# Reshaping a nanobody against an Acinetobacter DUF3077 protein

The target is a DUF3077 domain-containing protein from Acinetobacter, or possibly one domain of it: MSIKELEIKKIDVGLAPSAIAQDIFTKAVSPVMGILKQEGGDAVKEFSFCAMWLAMGLYVNNLSTKDAEKALNHATTNIIIQLKKLRGEV

The starting nanobody, numbered sequentially along its chain, is: QVQLVESGGGLVQAGGSLRLSCAASGSKEVVLLAGWYRQAPGKQRELVATIYIDGNTDYADSVKGRFTISRDNAKNTVYLQMNSLKPEDTAVYYCRHVTLRNFNLLEYWGQGTQVTVSS

Every structure and every change in binding described here is a computed prediction, with nothing measured.

## Trial 1: Y52W/L105F

The binder's Y52, in CDR2, rests against the target's K45, E46 and F49 and hydrogen bonds to the E46 backbone. Its L105, in CDR3, meets target C50 and L54. Would you expect Y52W/L105F to loosen the hold?

Yes, the predicted hold loosens, so the starting design remains the incumbent, the best so far. The variant has no reliable bound structure. Either larger side chain may crowd the target's helical surface, but their effects cannot be separated.

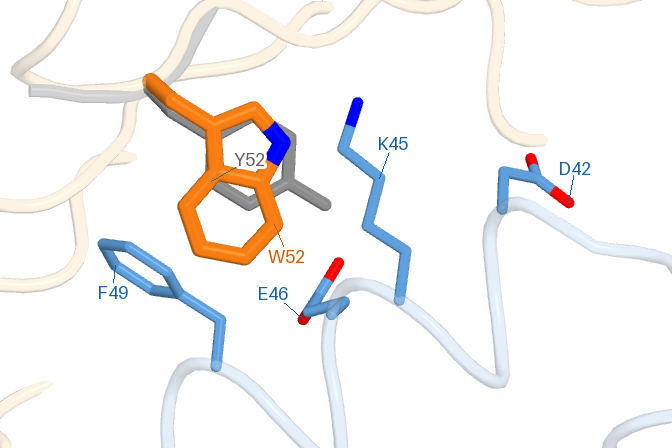
Y52W overlaid on the earlier pose, with the old side chain gray, the new one orange, and target D42, K45, E46 and F49 blue. Each close-up shows one of several predicted models, with close polar atoms joined by dashes; a bond that most other predictions lack is treated as absent in the text.

## Trial 2: V30L/F103V/N104Q

Binder V30, in CDR1, makes no lasting contact. In CDR3, F103 lies against target G57, V60 and N61, while N104 grazes target L54. Does V30L/F103V/N104Q make the binder less effective?

No, it is predicted to be more effective, and becomes the incumbent. L30 reaches target W53, as does the binder's unchanged I53. V103 meets target L58, and Q104 still only brushes L54. The smaller valine may let CDR3 settle more comfortably, though no single replacement can take the credit.

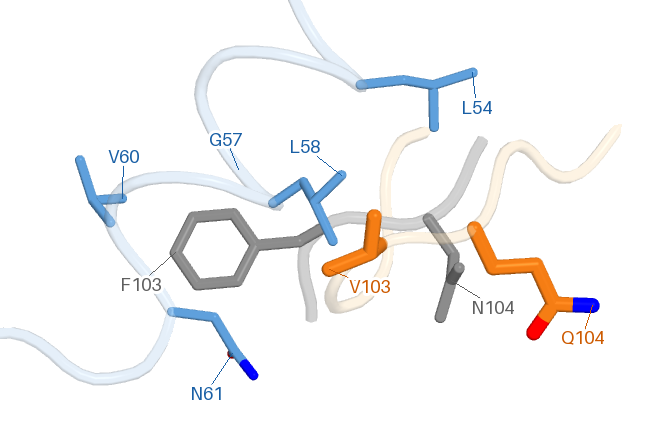
F103V and N104Q beside target L54, G57, L58, V60 and N61.

## Trial 3: L33N/D58G

In CDR1, L33 leans on target E46. In CDR2, D58 forms a salt bridge with target K45 but also presses against the similarly charged D42. Does L33N/D58G send binding up, down or nowhere?

Down, and steeply, in the prediction. No dependable bound arrangement emerges. Losing leucine's nonpolar bulk could be responsible, as could exchanging a salt bridge for a flexible glycine.

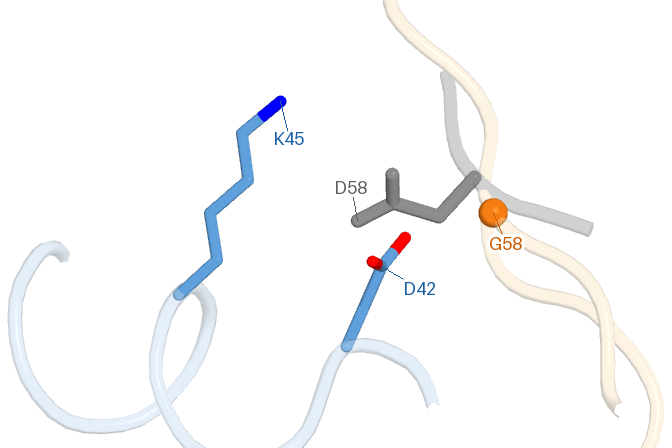
D58G beside target D42 and K45.

## Trial 4: L30V

The incumbent's L30 touches target W53. Is going back to valine with L30V bad news for binding?

No, predicted binding is about the same, and the incumbent keeps L30. The shorter valine loses the W53 contact at little apparent cost, which suggests that trial 2 owes its gain mainly to the CDR3 pair.

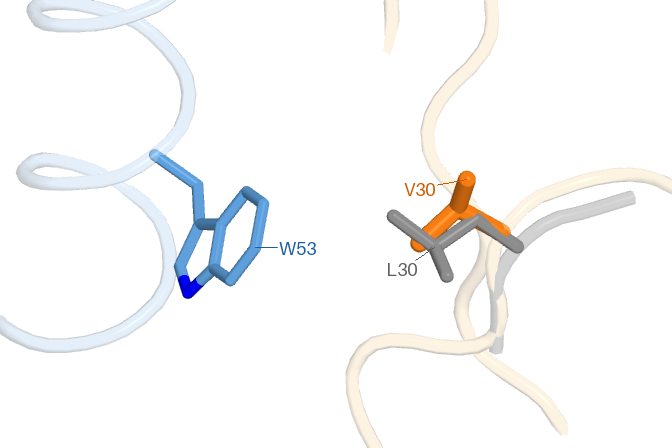
L30V beside target W53.

## Trial 5: L32D/R96H

L32, in CDR1, sits against target W53, and R96, in CDR3, forms a salt bridge with target E46. Would you expect L32D/R96H to weaken the grip?

Yes, the modelled grip weakens greatly, leaving the binder's placement uncertain. Both replacements are plausible causes: aspartate brings a charge to an aromatic surface, while histidine is shorter than arginine and mostly neutral, a poor partner for glutamate.

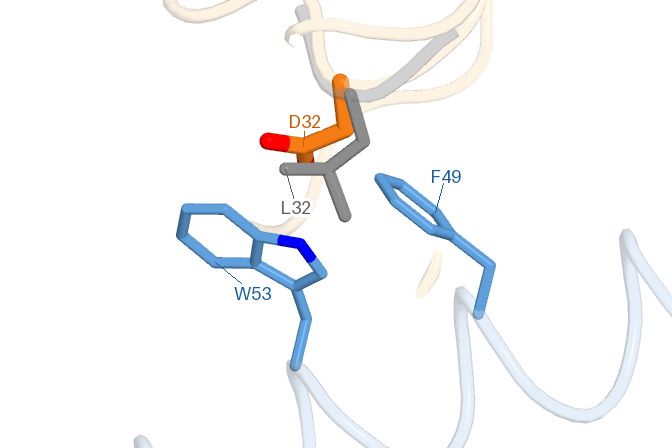
L32D overlaid on the earlier pose, near target F49 and W53.

## Trial 6: T57Y

T57, in CDR2, only skims target K45. Does T57Y make the binder less effective?

No, it is predicted to be about equally effective, and T57 stays. Tyrosine makes the same glancing contact, so this position probably lies too far toward the edge for extra bulk to matter.

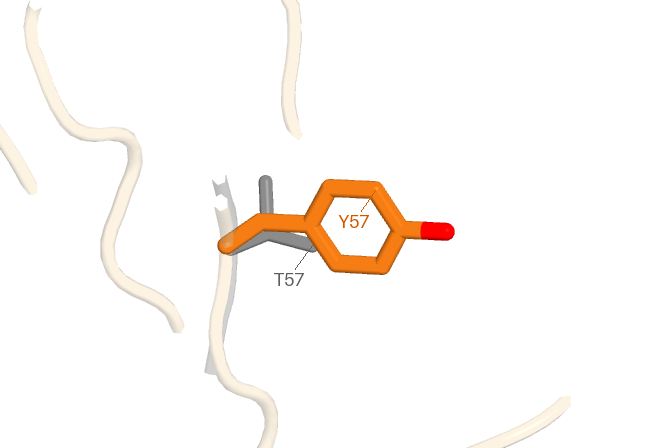
T57Y, with no target residue close enough to be drawn.

## Trial 7: I53A

The binder's I53, in CDR2, contacts two target aromatics, F49 and W53. Up, down or flat: where does I53A take binding?

Roughly flat, by the prediction, so the incumbent keeps I53. Alanine loses W53 and scarcely reaches F49. The isoleucine contacts appear dispensable, perhaps because other binder residues also cover both rings.

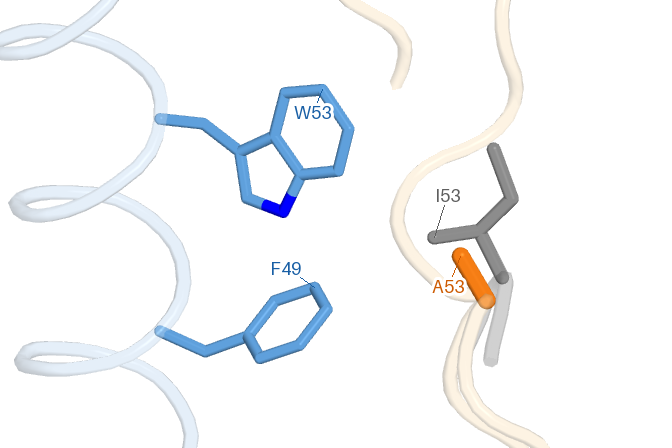
I53A beside target F49 and W53.

## Trial 8: Y52A

Next door, binder Y52 spans target K45, E46 and F49. Is Y52A bad news for binding?

Yes, predicted binding suffers badly, and the variant cannot be placed on the target with confidence. This lone replacement isolates the importance of Y52. Alanine's methyl group presumably cannot cover the stretch of helix that the ring does.

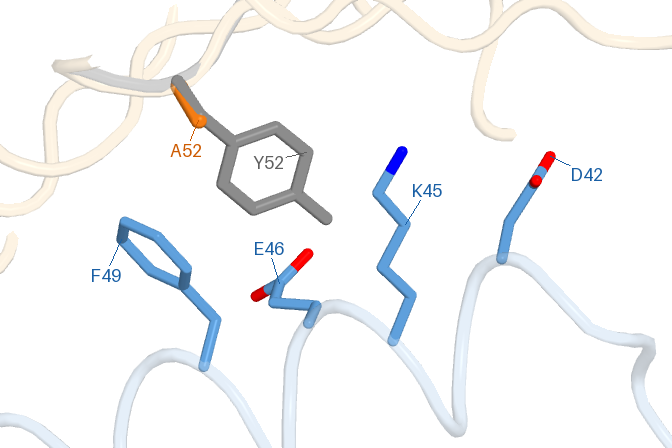
Y52A overlaid on the earlier pose, near target D42, K45, E46 and F49.

## Trial 9: L30I

Back in CDR1, L30 rests on target W53. Would you expect its isomer, introduced by L30I, to loosen the hold?

No, the computed hold is essentially unchanged, and L30 stays. Like valine, isoleucine makes no consistent target contact, further evidence that this touch on W53 is optional.

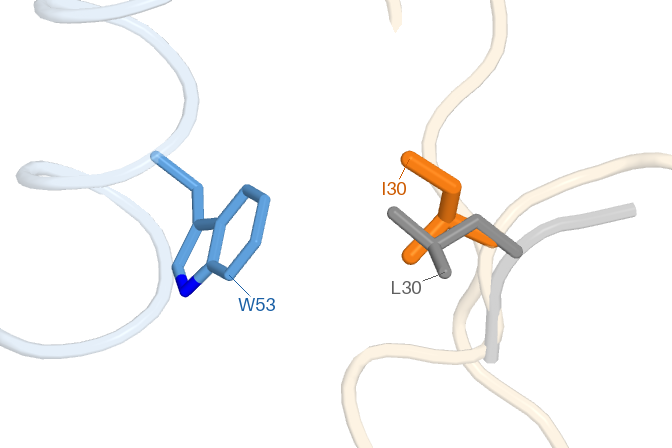
L30I beside target W53.

## Trial 10: L30I/L33W

Binder L30 and L33 contact target W53 and E46, respectively. Does L30I/L33W make the binder less effective?

Yes, it is predicted to be far less effective, with no trustworthy structure for the complex. Since L30I alone is neutral, L33W is the likely cause. Tryptophan may simply be too large for the space that leucine fills.

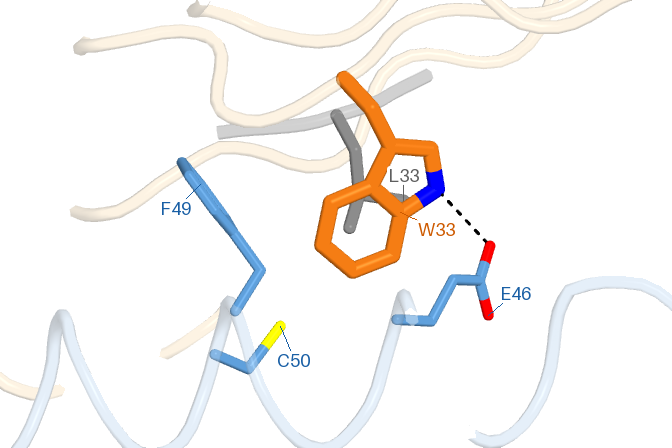
L33W beside target E46, F49 and C50.

## Trial 11: L100Y

L100, in CDR3, lies against target W53. Does binding go up, go down or stay flat with L100Y?

Predicted binding goes up, making this variant the incumbent. Y100 keeps the W53 contact. Elsewhere, binder V103 gains target G57, while binder I53 loses target W53. A broad aromatic ring may suit the flat face of tryptophan better than branched leucine does.

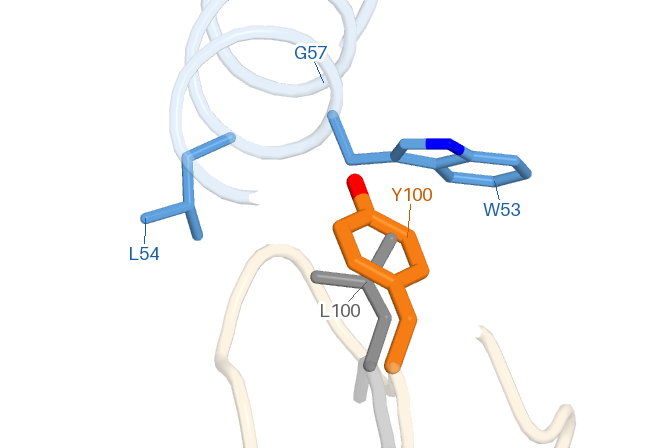
L100Y beside target W53, L54 and G57.

## Trial 12: L32Y/Y52F/L105I

Binder L32 touches target W53, and binder L105 meets target C50 and L54. Y52 covers target K45, E46 and F49 and hydrogen bonds to the E46 backbone. Does L32Y/Y52F/L105I spell trouble?

Yes, computed binding falls sharply, and no clear binding geometry remains. Phenylalanine lacks tyrosine's hydrogen-bonding hydroxyl, but added bulk at 32 or altered branching at 105 could also explain the loss.

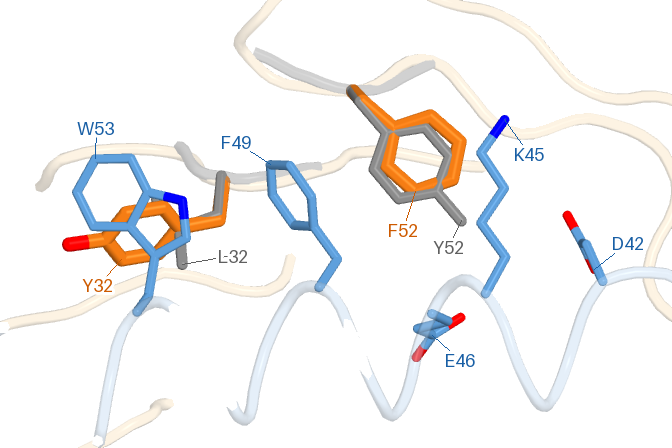
Y52F and L32Y overlaid on the earlier pose, near target D42, K45, E46, F49 and W53.

## Trial 13: N56E/R96Y

N56, in CDR2, hydrogen bonds to target K45, while binder R96 pairs with target E46. Would you expect N56E/R96Y to weaken the grip?

Yes, the predicted grip is far weaker, and the new contacts are unresolved. Glutamate could in principle pair with K45, but tyrosine offers E46 no positive charge. As in trial 5, the lost salt bridge is a suspect, although neither trial isolates it.

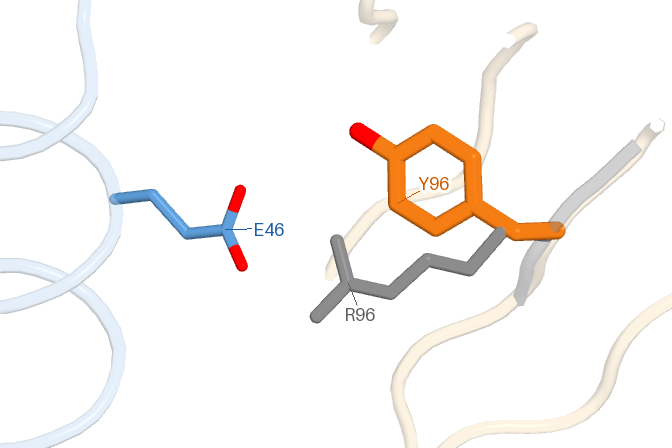
R96Y overlaid on the earlier pose, near target E46.

## Trial 14: L33D/T50V

Binder L33 sits against target E46, whereas T50, in CDR2, has no regular partner on the target. Does L33D/T50V make the binder less effective?

Yes, much less effective in the prediction, with no convincing fit to inspect. Aspartate would put a negative charge beside E46, so repulsion is a reasonable guess, though T50V may contribute.

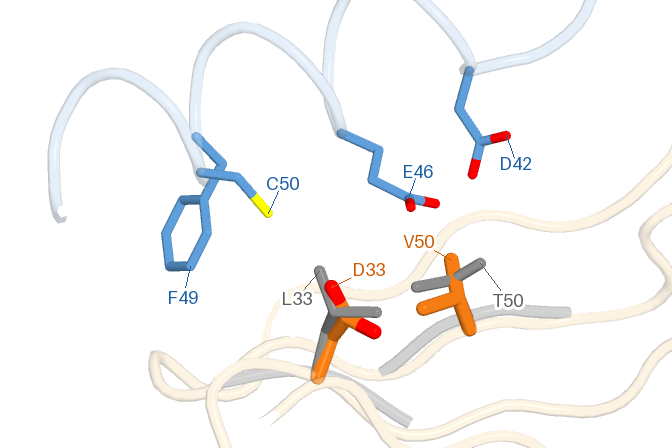
L33D and T50V overlaid on the earlier pose, near target D42, E46, F49 and C50.

## Trial 15: L32W/Y52H/T57E

Binder L32 contacts target W53, and binder T57 grazes target K45. Y52 lies across target K45, E46 and F49, bonded to the E46 backbone. Is binding up, down or flat after L32W/Y52H/T57E?

Modelled binding is down by a wide margin, and where the variant sits is unclear. Histidine may be too small and polar to stand in for Y52, and tryptophan may crowd target W53. The role of T57E is unknown.

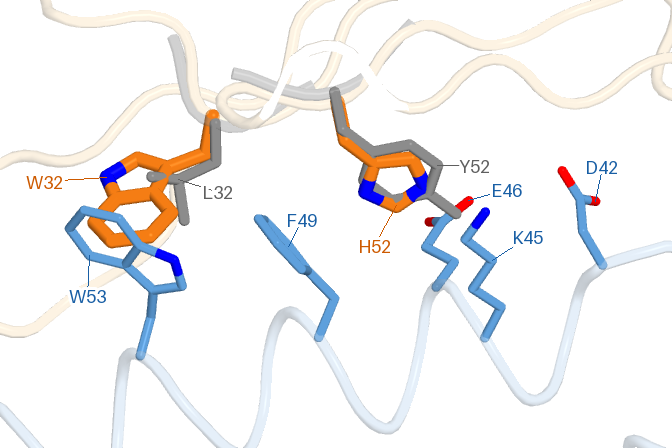
Y52H and L32W overlaid on the earlier pose, near target D42, K45, E46, F49 and W53.

## Trial 16: D58N/L106N

Binder D58 still forms its salt bridge with target K45 while lying against the negative D42. L106, in CDR3, makes no sustained target contact. Is D58N/L106N bad news for binding?

No, it is good news: predicted binding rises, and the variant becomes the incumbent. N58 gives up the salt bridge and hydrogen bonds to D42. Binder Y52 now also touches and hydrogen bonds to D42, and binder N56 settles against K45. Removing the charge repulsion plausibly outweighs the lost bridge, though an indirect effect of L106N cannot be excluded.

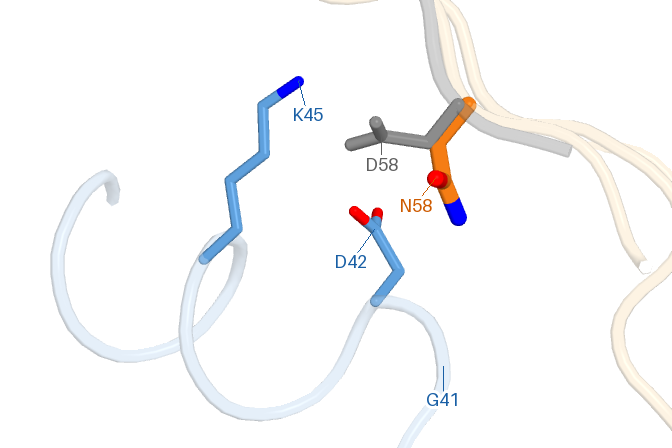
D58N beside target G41, D42 and K45.

## The resulting design

The best design carries V30L/D58N/L100Y/F103V/N104Q/L106N and is predicted to bind far better than the start. Its interface is modelled with moderate confidence, and also shows binder T50 hydrogen bonding to target D42 and binder Y100 reaching target L54.

Its sequence is: QVQLVESGGGLVQAGGSLRLSCAASGSKELVLLAGWYRQAPGKQRELVATIYIDGNTNYADSVKGRFTISRDNAKNTVYLQMNSLKPEDTAVYYCRHVTYRNVQLNEYWGQGTQVTVSS

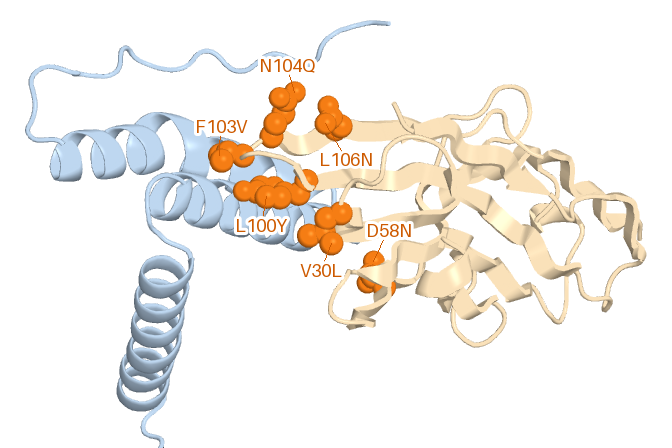
The final complex, with the target pale blue, the binder pale orange, and side chains that differ from the start as orange spheres.

## What this target wants from a binder

At the target's charged patch of D42, K45 and E46, the predictions favor tyrosine at binder position 52, where its ring also reaches target F49. Every variant that replaces it fares worse. They also favor neutral hydrogen-bonding side chains nearby, with T50 and N58 facing D42 and N56 facing K45. For E46, the preferred partners appear to be a positive R96 and a medium-sized, nonpolar L33, although much of this evidence comes from combined replacements.

Along the target's hydrophobic stretch from C50 to L58, the predictions favor an aromatic Y100 on W53. They less directly support leucines at binder positions 32 and 105 and a compact valine at 103. Binder positions 30, 53 and 57 tolerate the single replacements tried.

The predictions argue against shrinking Y52 or enlarging L33. More tentatively, they argue against removing the charge of R96, putting bulky rings at 32 or 105, and placing acidic side chains against the target's D42, E46 or W53.